Biochemist: The target is a response regulator transcription factor from Streptomyces cyaneofuscatus: MTNGSPVEGQGDREIPDLNLLTKREKEVLSLLPGAKADRLLARQLGISERTLRAHITSIKRKLGYRSRIEVTIAADRHQRGSSHPA

The starting nanobody, numbered sequentially along its chain, is: QVQLQESGGGLVQAGGSLRLSCAASGSLDDFNYLGWYRQAPGKEREQVAGINKRGRIFYADSVKGRFTISRDNDTVYLQMNSLKPEDTAVYYCAAEKASADDSGGGDEYWGQGTQVTVSS

Structure prediction before any mutation:
Amino acid sequence: MTNGSPVEGQGDREIPDLNLLTKREKEVLSLLPGAKADRLLARQLGISERTLRAHITSIKRKLGYRSRIEVTIAADRHQRGSSHPA
Amino acid sequence: QVQLQESGGGLVQAGGSLRLSCAASGSLDDFNYLGWYRQAPGKEREQVAGINKRGRIFYADSVKGRFTISRDNDTVYLQMNSLKPEDTAVYYCAAEKASADDSGGGDEYWGQGTQVTVSS
């Protein structure tokens, strides 16, 4: 048995239970990796910052993430994985 | 409308166990999320454990391996083992249902809270 632990690609993973999100929550999720301040993100979505935070809270609950940073990293990896095939 | 009522809190010595229950006045069908939060004095409320609509279970890192969330038809439970003084907080049951409109992250329902105090 050789040590075959791959270093690359192991952290790129599907977001389980993505189908539990509403259409609006999916839109919020897709925009989190953009590194925009919340006021800009809320303005882009046409909502208040409070409403944006409520969406992020629901996304964390449904998907089981503990922090916004975890959600953002997962969304970023999902987007890159989804757009990879030519 | 769903009303949530916690019970099972109390005073316990470090290393002890408690089991919290959250009884719902209506059906817990059609929830997107069931969970437990806690709030210690001077701190923000934090998620402790949750179950999503598909039955996937989540825990805060600080409680993994010590706490177990479970449910039946109209009750959510939190088994808390190996309790530490840091677990001292008011514990809240929470449920989220799909919003009837598109205004937010869903309709939230909260219990009134039950005190858990862990003495050293």

Structural biologist: All structures and binding effects here are computed predictions, with nothing measured at the bench.

Biochemist: Binder Y59 grazes target R66, and E108 in CDR3 forms a salt bridge with target R61. With Y59V+E108Q, would you predict a stronger or weaker binder?

Structural biologist: Much weaker, with no reliable bound pose. Losing the charge that pairs with R61 may be responsible, but the two mutations aren't separated.

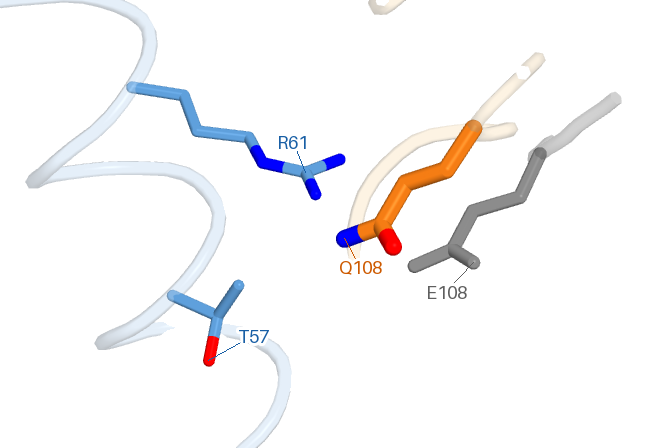
E108Q near target T57 and R61, with the old side chain gray, the new one orange and target residues blue. Only one of the repeated predictions is pictured each time, with dashes for its possible hydrogen bonds; only those that persist from model to model count as bonds in the text.

Biochemist: Y33 in CDR1 rests against target R61. Does Y33T give better affinity than the starting design has?

Structural biologist: No, far poorer predicted affinity, and no convincing complex. Threonine is probably too short to cover the arginine as a ring does.

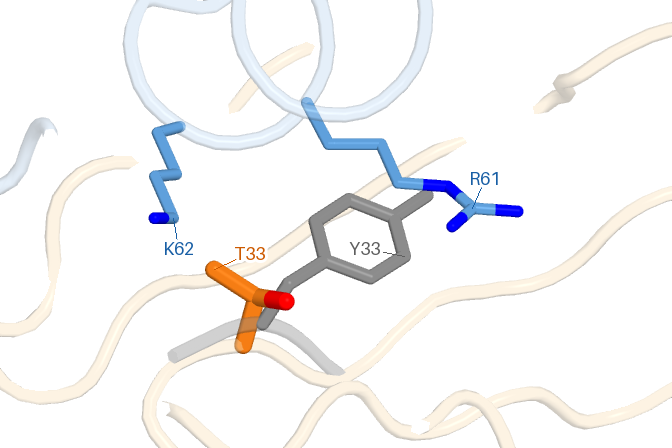
Y33T laid onto the earlier pose, beside target R61 and K62.

Biochemist: R54 in CDR2 makes a salt bridge with target D17. How would binding shift with R54N?

Structural biologist: It is predicted to strengthen, making this the best design so far. N54 hydrogen-bonds to target D17 and N19 and packs against D17 and L20, while binder S103 gains a backbone hydrogen bond to target H55. A compact amide seems to fit here better than a long, charged side chain.

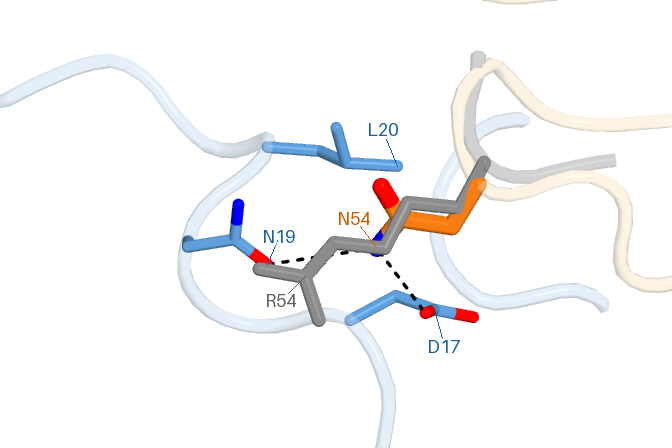
R54N with target D17, N19 and L20.

Biochemist: Binder N32 in CDR1 leans on target K62, and N54 has those new bonds. Suppose N32W+N54T were present. Would the binder be poorer?

Structural biologist: Yes, far poorer in the prediction, which finds no dependable pose. Tryptophan might crowd K62, or threonine might miss the amide's partners.

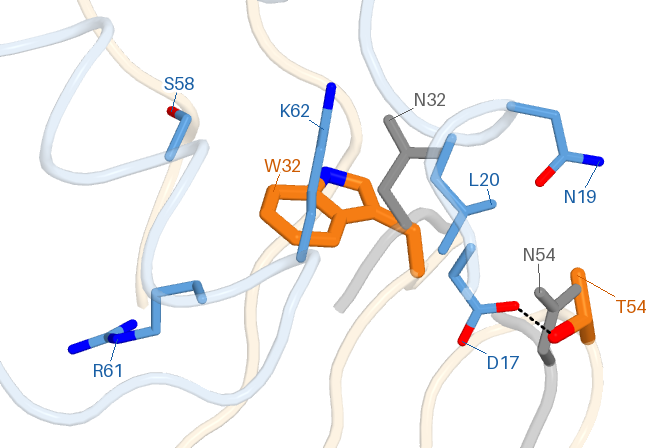
N32W+N54T among target D17, N19, L20 and K62.

Biochemist: R56 in CDR2 lies against target P16 and pairs with target D17. Would you call an R56M variant stronger or weaker than the best design so far?

Structural biologist: Much weaker, as modelled, and its placement is uncertain. Methionine offers length without charge, which suggests the salt bridge matters.

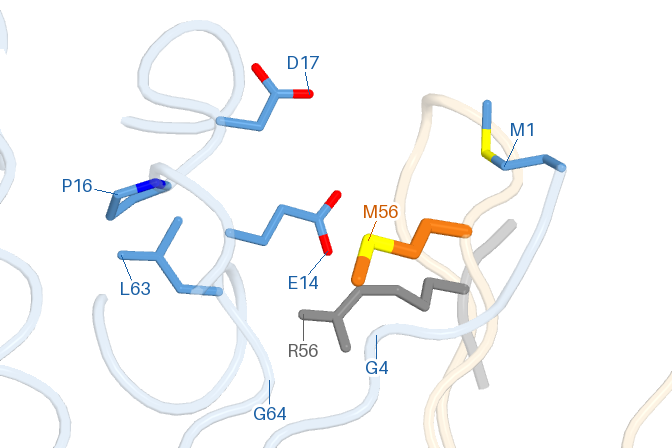
R56M near target P16, D17, L63 and G64.

Biochemist: E96 in CDR3 hydrogen-bonds to target S58 and pairs with target R61, though it sits near the like charge of target E25. Does R56V+E96D, which also replaces D17's partner, improve affinity?

Structural biologist: No, computed affinity is far poorer, with no trustworthy pose. Valine cannot make a salt bridge, and the shorter aspartate may not reach its partners. Either could account for it.

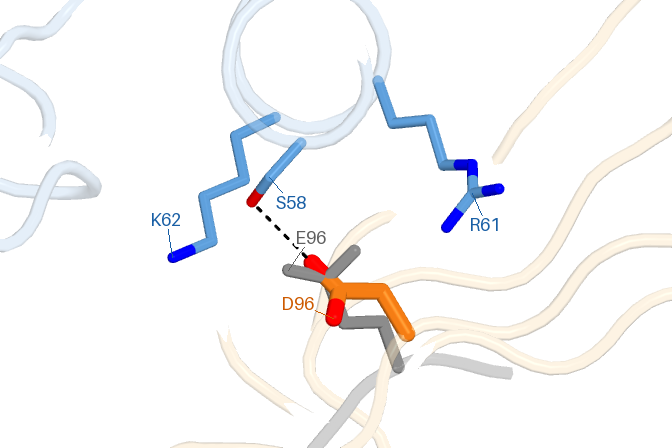
E96D beside target S58, R61 and K62.

Biochemist: Binder Y33 touches target R61, and F58 in CDR2 covers target L63 and G64. How would binding shift with Y33F+F58M?

Structural biologist: It is expected to weaken. F33 still meets R61, but M58 keeps only G64. Lost packing against L63 is a plausible cause, though neither mutation is isolated.

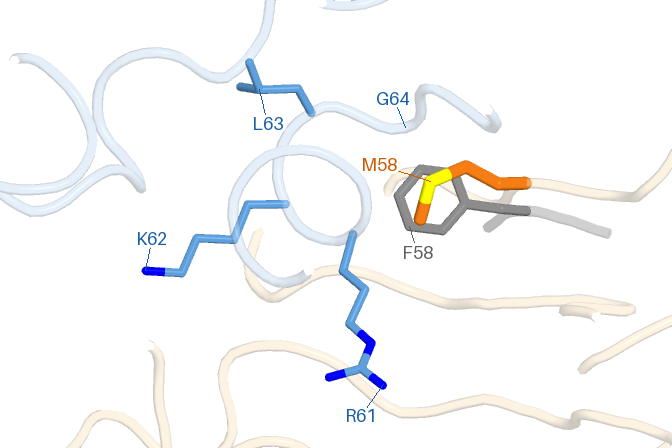
F58M alongside target R61 through G64.

Biochemist: Suppose F58R alone replaced that ring over target L63 and G64. Would the binder be poorer?

Structural biologist: Yes, predicted to be much poorer, with no settled pose. This patch seems to prefer a flat, nonpolar partner, and nearby target R61 and K62 may repel an arginine.

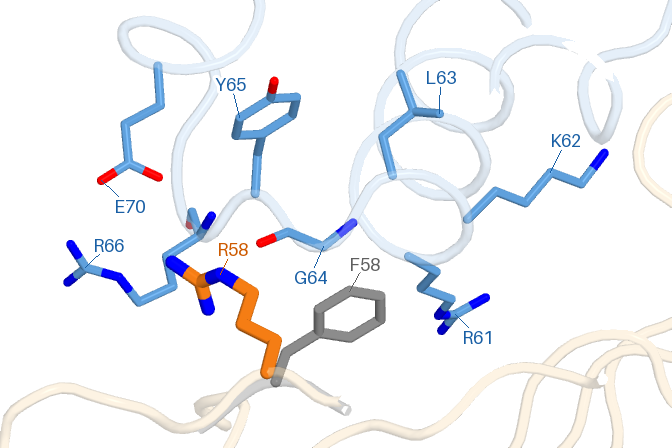
F58R superimposed on the earlier pose, near target R61, K62, L63, G64 and R66.

Biochemist: Binder R56 contacts target P16 and D17, while G104 in CDR3 just brushes target T22, E25 and H55. Would R56N+G104K make a stronger or weaker binder?

Structural biologist: Far weaker by prediction, leaving no contacts I can trust. Losing the D17 salt bridge could be enough, so the lysine's effect is unclear.

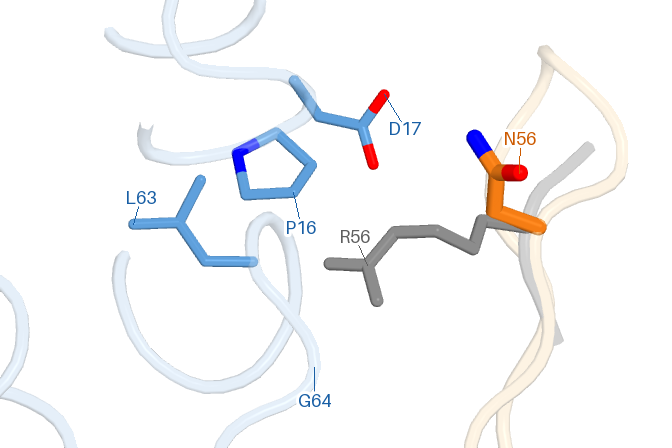
R56N overlaid on the earlier pose, near target P16 and D17.

Biochemist: Does Y33G+R56I improve affinity? It changes the binder's ring on target R61 and its arginine on target P16 and D17.

Structural biologist: No, modelled affinity falls sharply, and no clear complex emerges. Both the ring packing and the salt bridge are removed, and the earlier single mutations suggest each matters.

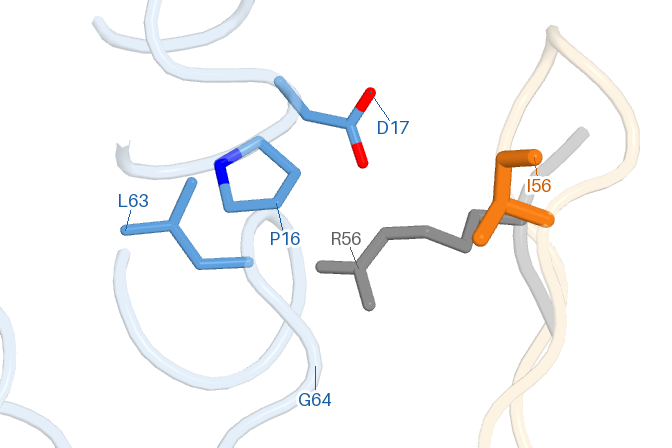
R56I placed on the earlier pose, near target P16 and D17.

Biochemist: Binder Y33 rests on target R61, and S103 in CDR3 bonds through its backbone to target H55. How would binding shift with Y33F+S103D?

Structural biologist: It is predicted to strengthen, so both join N54 in the best design so far. F33 keeps the R61 contact. D103 keeps the backbone bond, touches target I47 and adds a salt bridge to target R24. That charge pair is an attractive explanation, but S103D never appears alone.

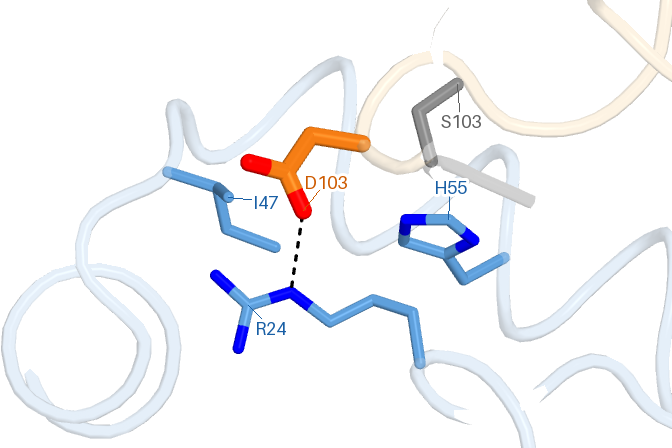
S103D with target R24, I47 and H55.

Biochemist: Binder N54 bonds to target D17 and N19, and binder E108 pairs with target R61. Suppose N54D+E108N were present. Would binding be poorer?

Structural biologist: Yes, far poorer as computed, without a credible pose. D54 would put a negative charge beside D17, and N108 would give up a salt bridge. Both may hurt.

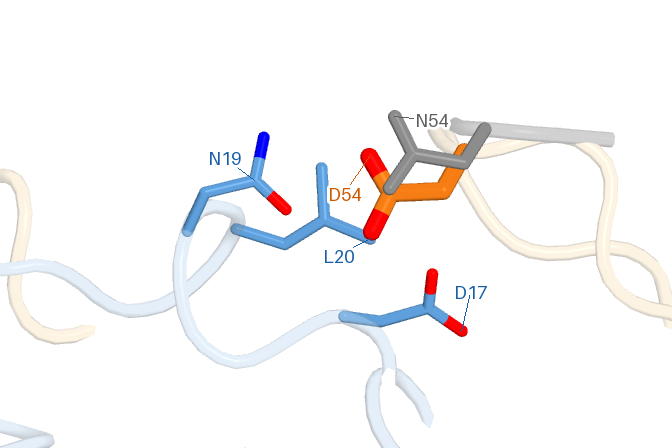
N54D laid onto the earlier pose, by target D17, N19 and L20.

Biochemist: In CDR3, G104 now skims target T51 and H55, and G105 skims H55. With G104H+G105P, would you call the binder stronger or weaker?

Structural biologist: Stronger, by prediction, and both are carried forward. P105 packs against target T51, A54 and H55, H104 only grazes H55, and binder D102 gains contact with target T22. Proline may fill space against the helix and stiffen the loop, though the gain belongs to the pair.

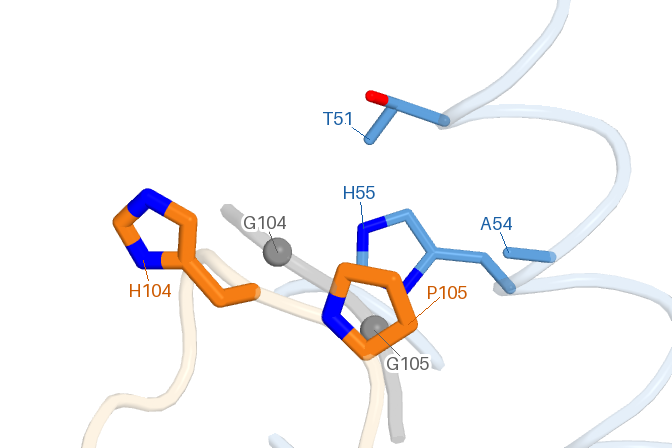
G104H+G105P beside target T51, A54 and H55.

Biochemist: Binder N54 still bonds to target D17 and N19 and touches target L20. Does N54M give better affinity than the best design so far?

Structural biologist: No, poorer predicted affinity. Methionine packs against D17 and L20 but loses the hydrogen bonds, so filling the space apparently isn't enough.

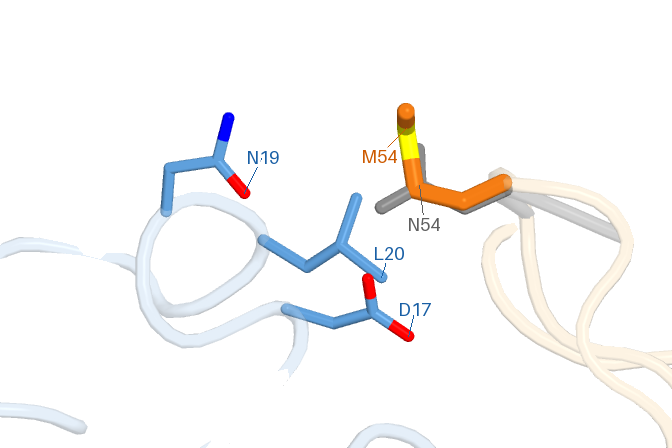
N54M with target D17, N19 and L20.

Biochemist: Binder P105 sits against target T51, A54 and H55. How would binding shift with P105E?

Structural biologist: It is expected to weaken. E105 retains only A54, probably because a flexible, charged chain fits this surface less snugly than proline's ring.

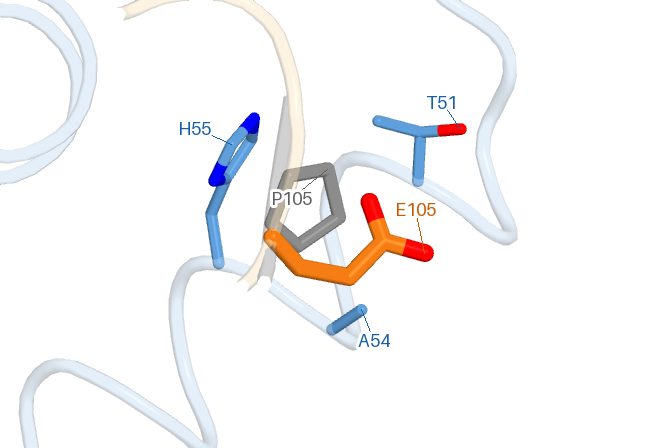
P105E beside target T51, A54 and H55.

Biochemist: Binder F33 contacts target R61, and binder N54 contacts target D17, N19 and L20. Suppose F33Y+N54R restored the original residues. Would the binder be poorer?

Structural biologist: Yes, poorer as modelled. Y33 still meets R61. R54 pairs with D17 and hydrogen-bonds to N19, but neither it nor binder K53 now packs against L20. That fits the earlier preference for asparagine, although the tyrosine may contribute.

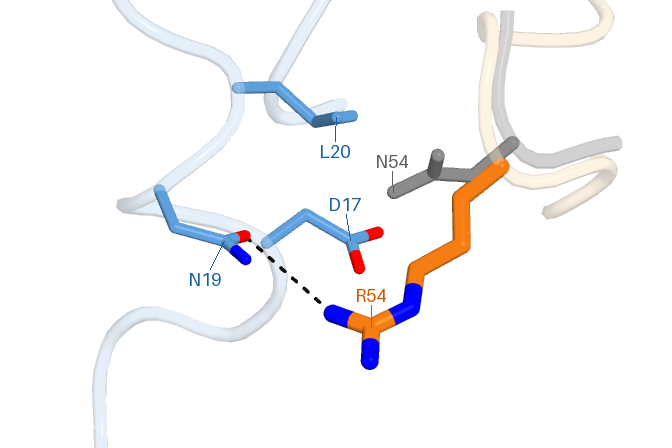
N54R with target D17, N19 and L20.

Biochemist: N52 in CDR2 hydrogen-bonds to target D17 and the backbone of target K62, and packs against target L20 and K62. Would N52D make a stronger or weaker binder?

Structural biologist: Much weaker in the prediction, with no reliable placement. Aspartate has nearly the same shape, but it lacks the amide's hydrogen-bond donor and probably repels D17.

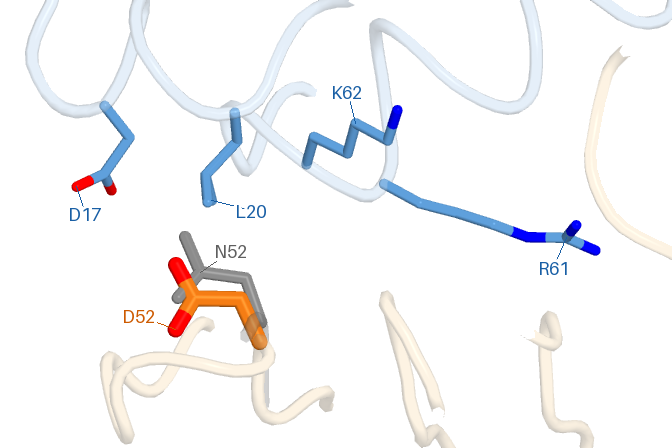
N52D overlaid on the earlier pose, near target D17, L20 and K62.

Biochemist: Which design comes out best overall?

Structural biologist: The one carrying Y33F+R54N+S103D+G104H+G105P. It is predicted to bind far better than the starting design, with moderate confidence in the interface.

Its sequence is: QVQLQESGGGLVQAGGSLRLSCAASGSLDDFNFLGWYRQAPGKEREQVAGINKNGRIFYADSVKGRFTISRDNDTVYLQMNSLKPEDTAVYYCAAEKASADDDHPGDEYWGQGTQVTVSS

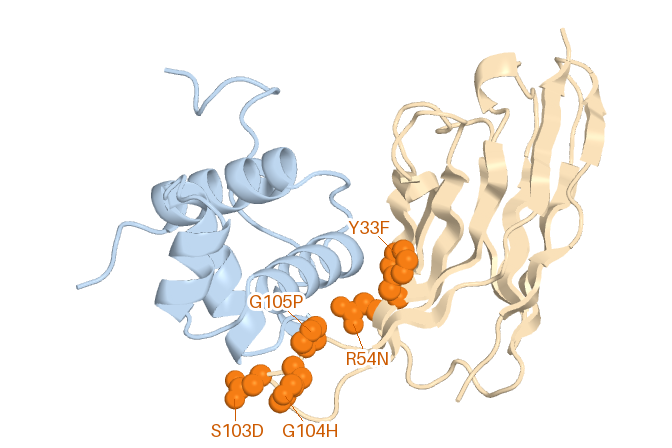
The final complex, with the target pale blue, the binder pale orange and the side chains that differ from the start as orange spheres.

Biochemist: What does this target want from a binder?

Structural biologist: Around target D17, the predictions favor hydrogen-bond donors in CDR2: compact amides at binder positions 52 and 54, and arginine at 56. They also favor aromatic rings at binder 33, against target R61, and at binder 58, over target L63 and G64. Either phenylalanine or tyrosine keeps the contact at 33.

Acidic binder residues meet the target's arginines: E96 and E108 pair with R61, D103 with R24, and framework D61 with R66, although no variant isolates their contributions. At binder 105, the predictions favor proline against the target helix bearing T51, A54 and H55.

They argue against placing acids beside target D17, removing the charge of binder R56, giving up either aromatic ring, or trading that proline for glutamate.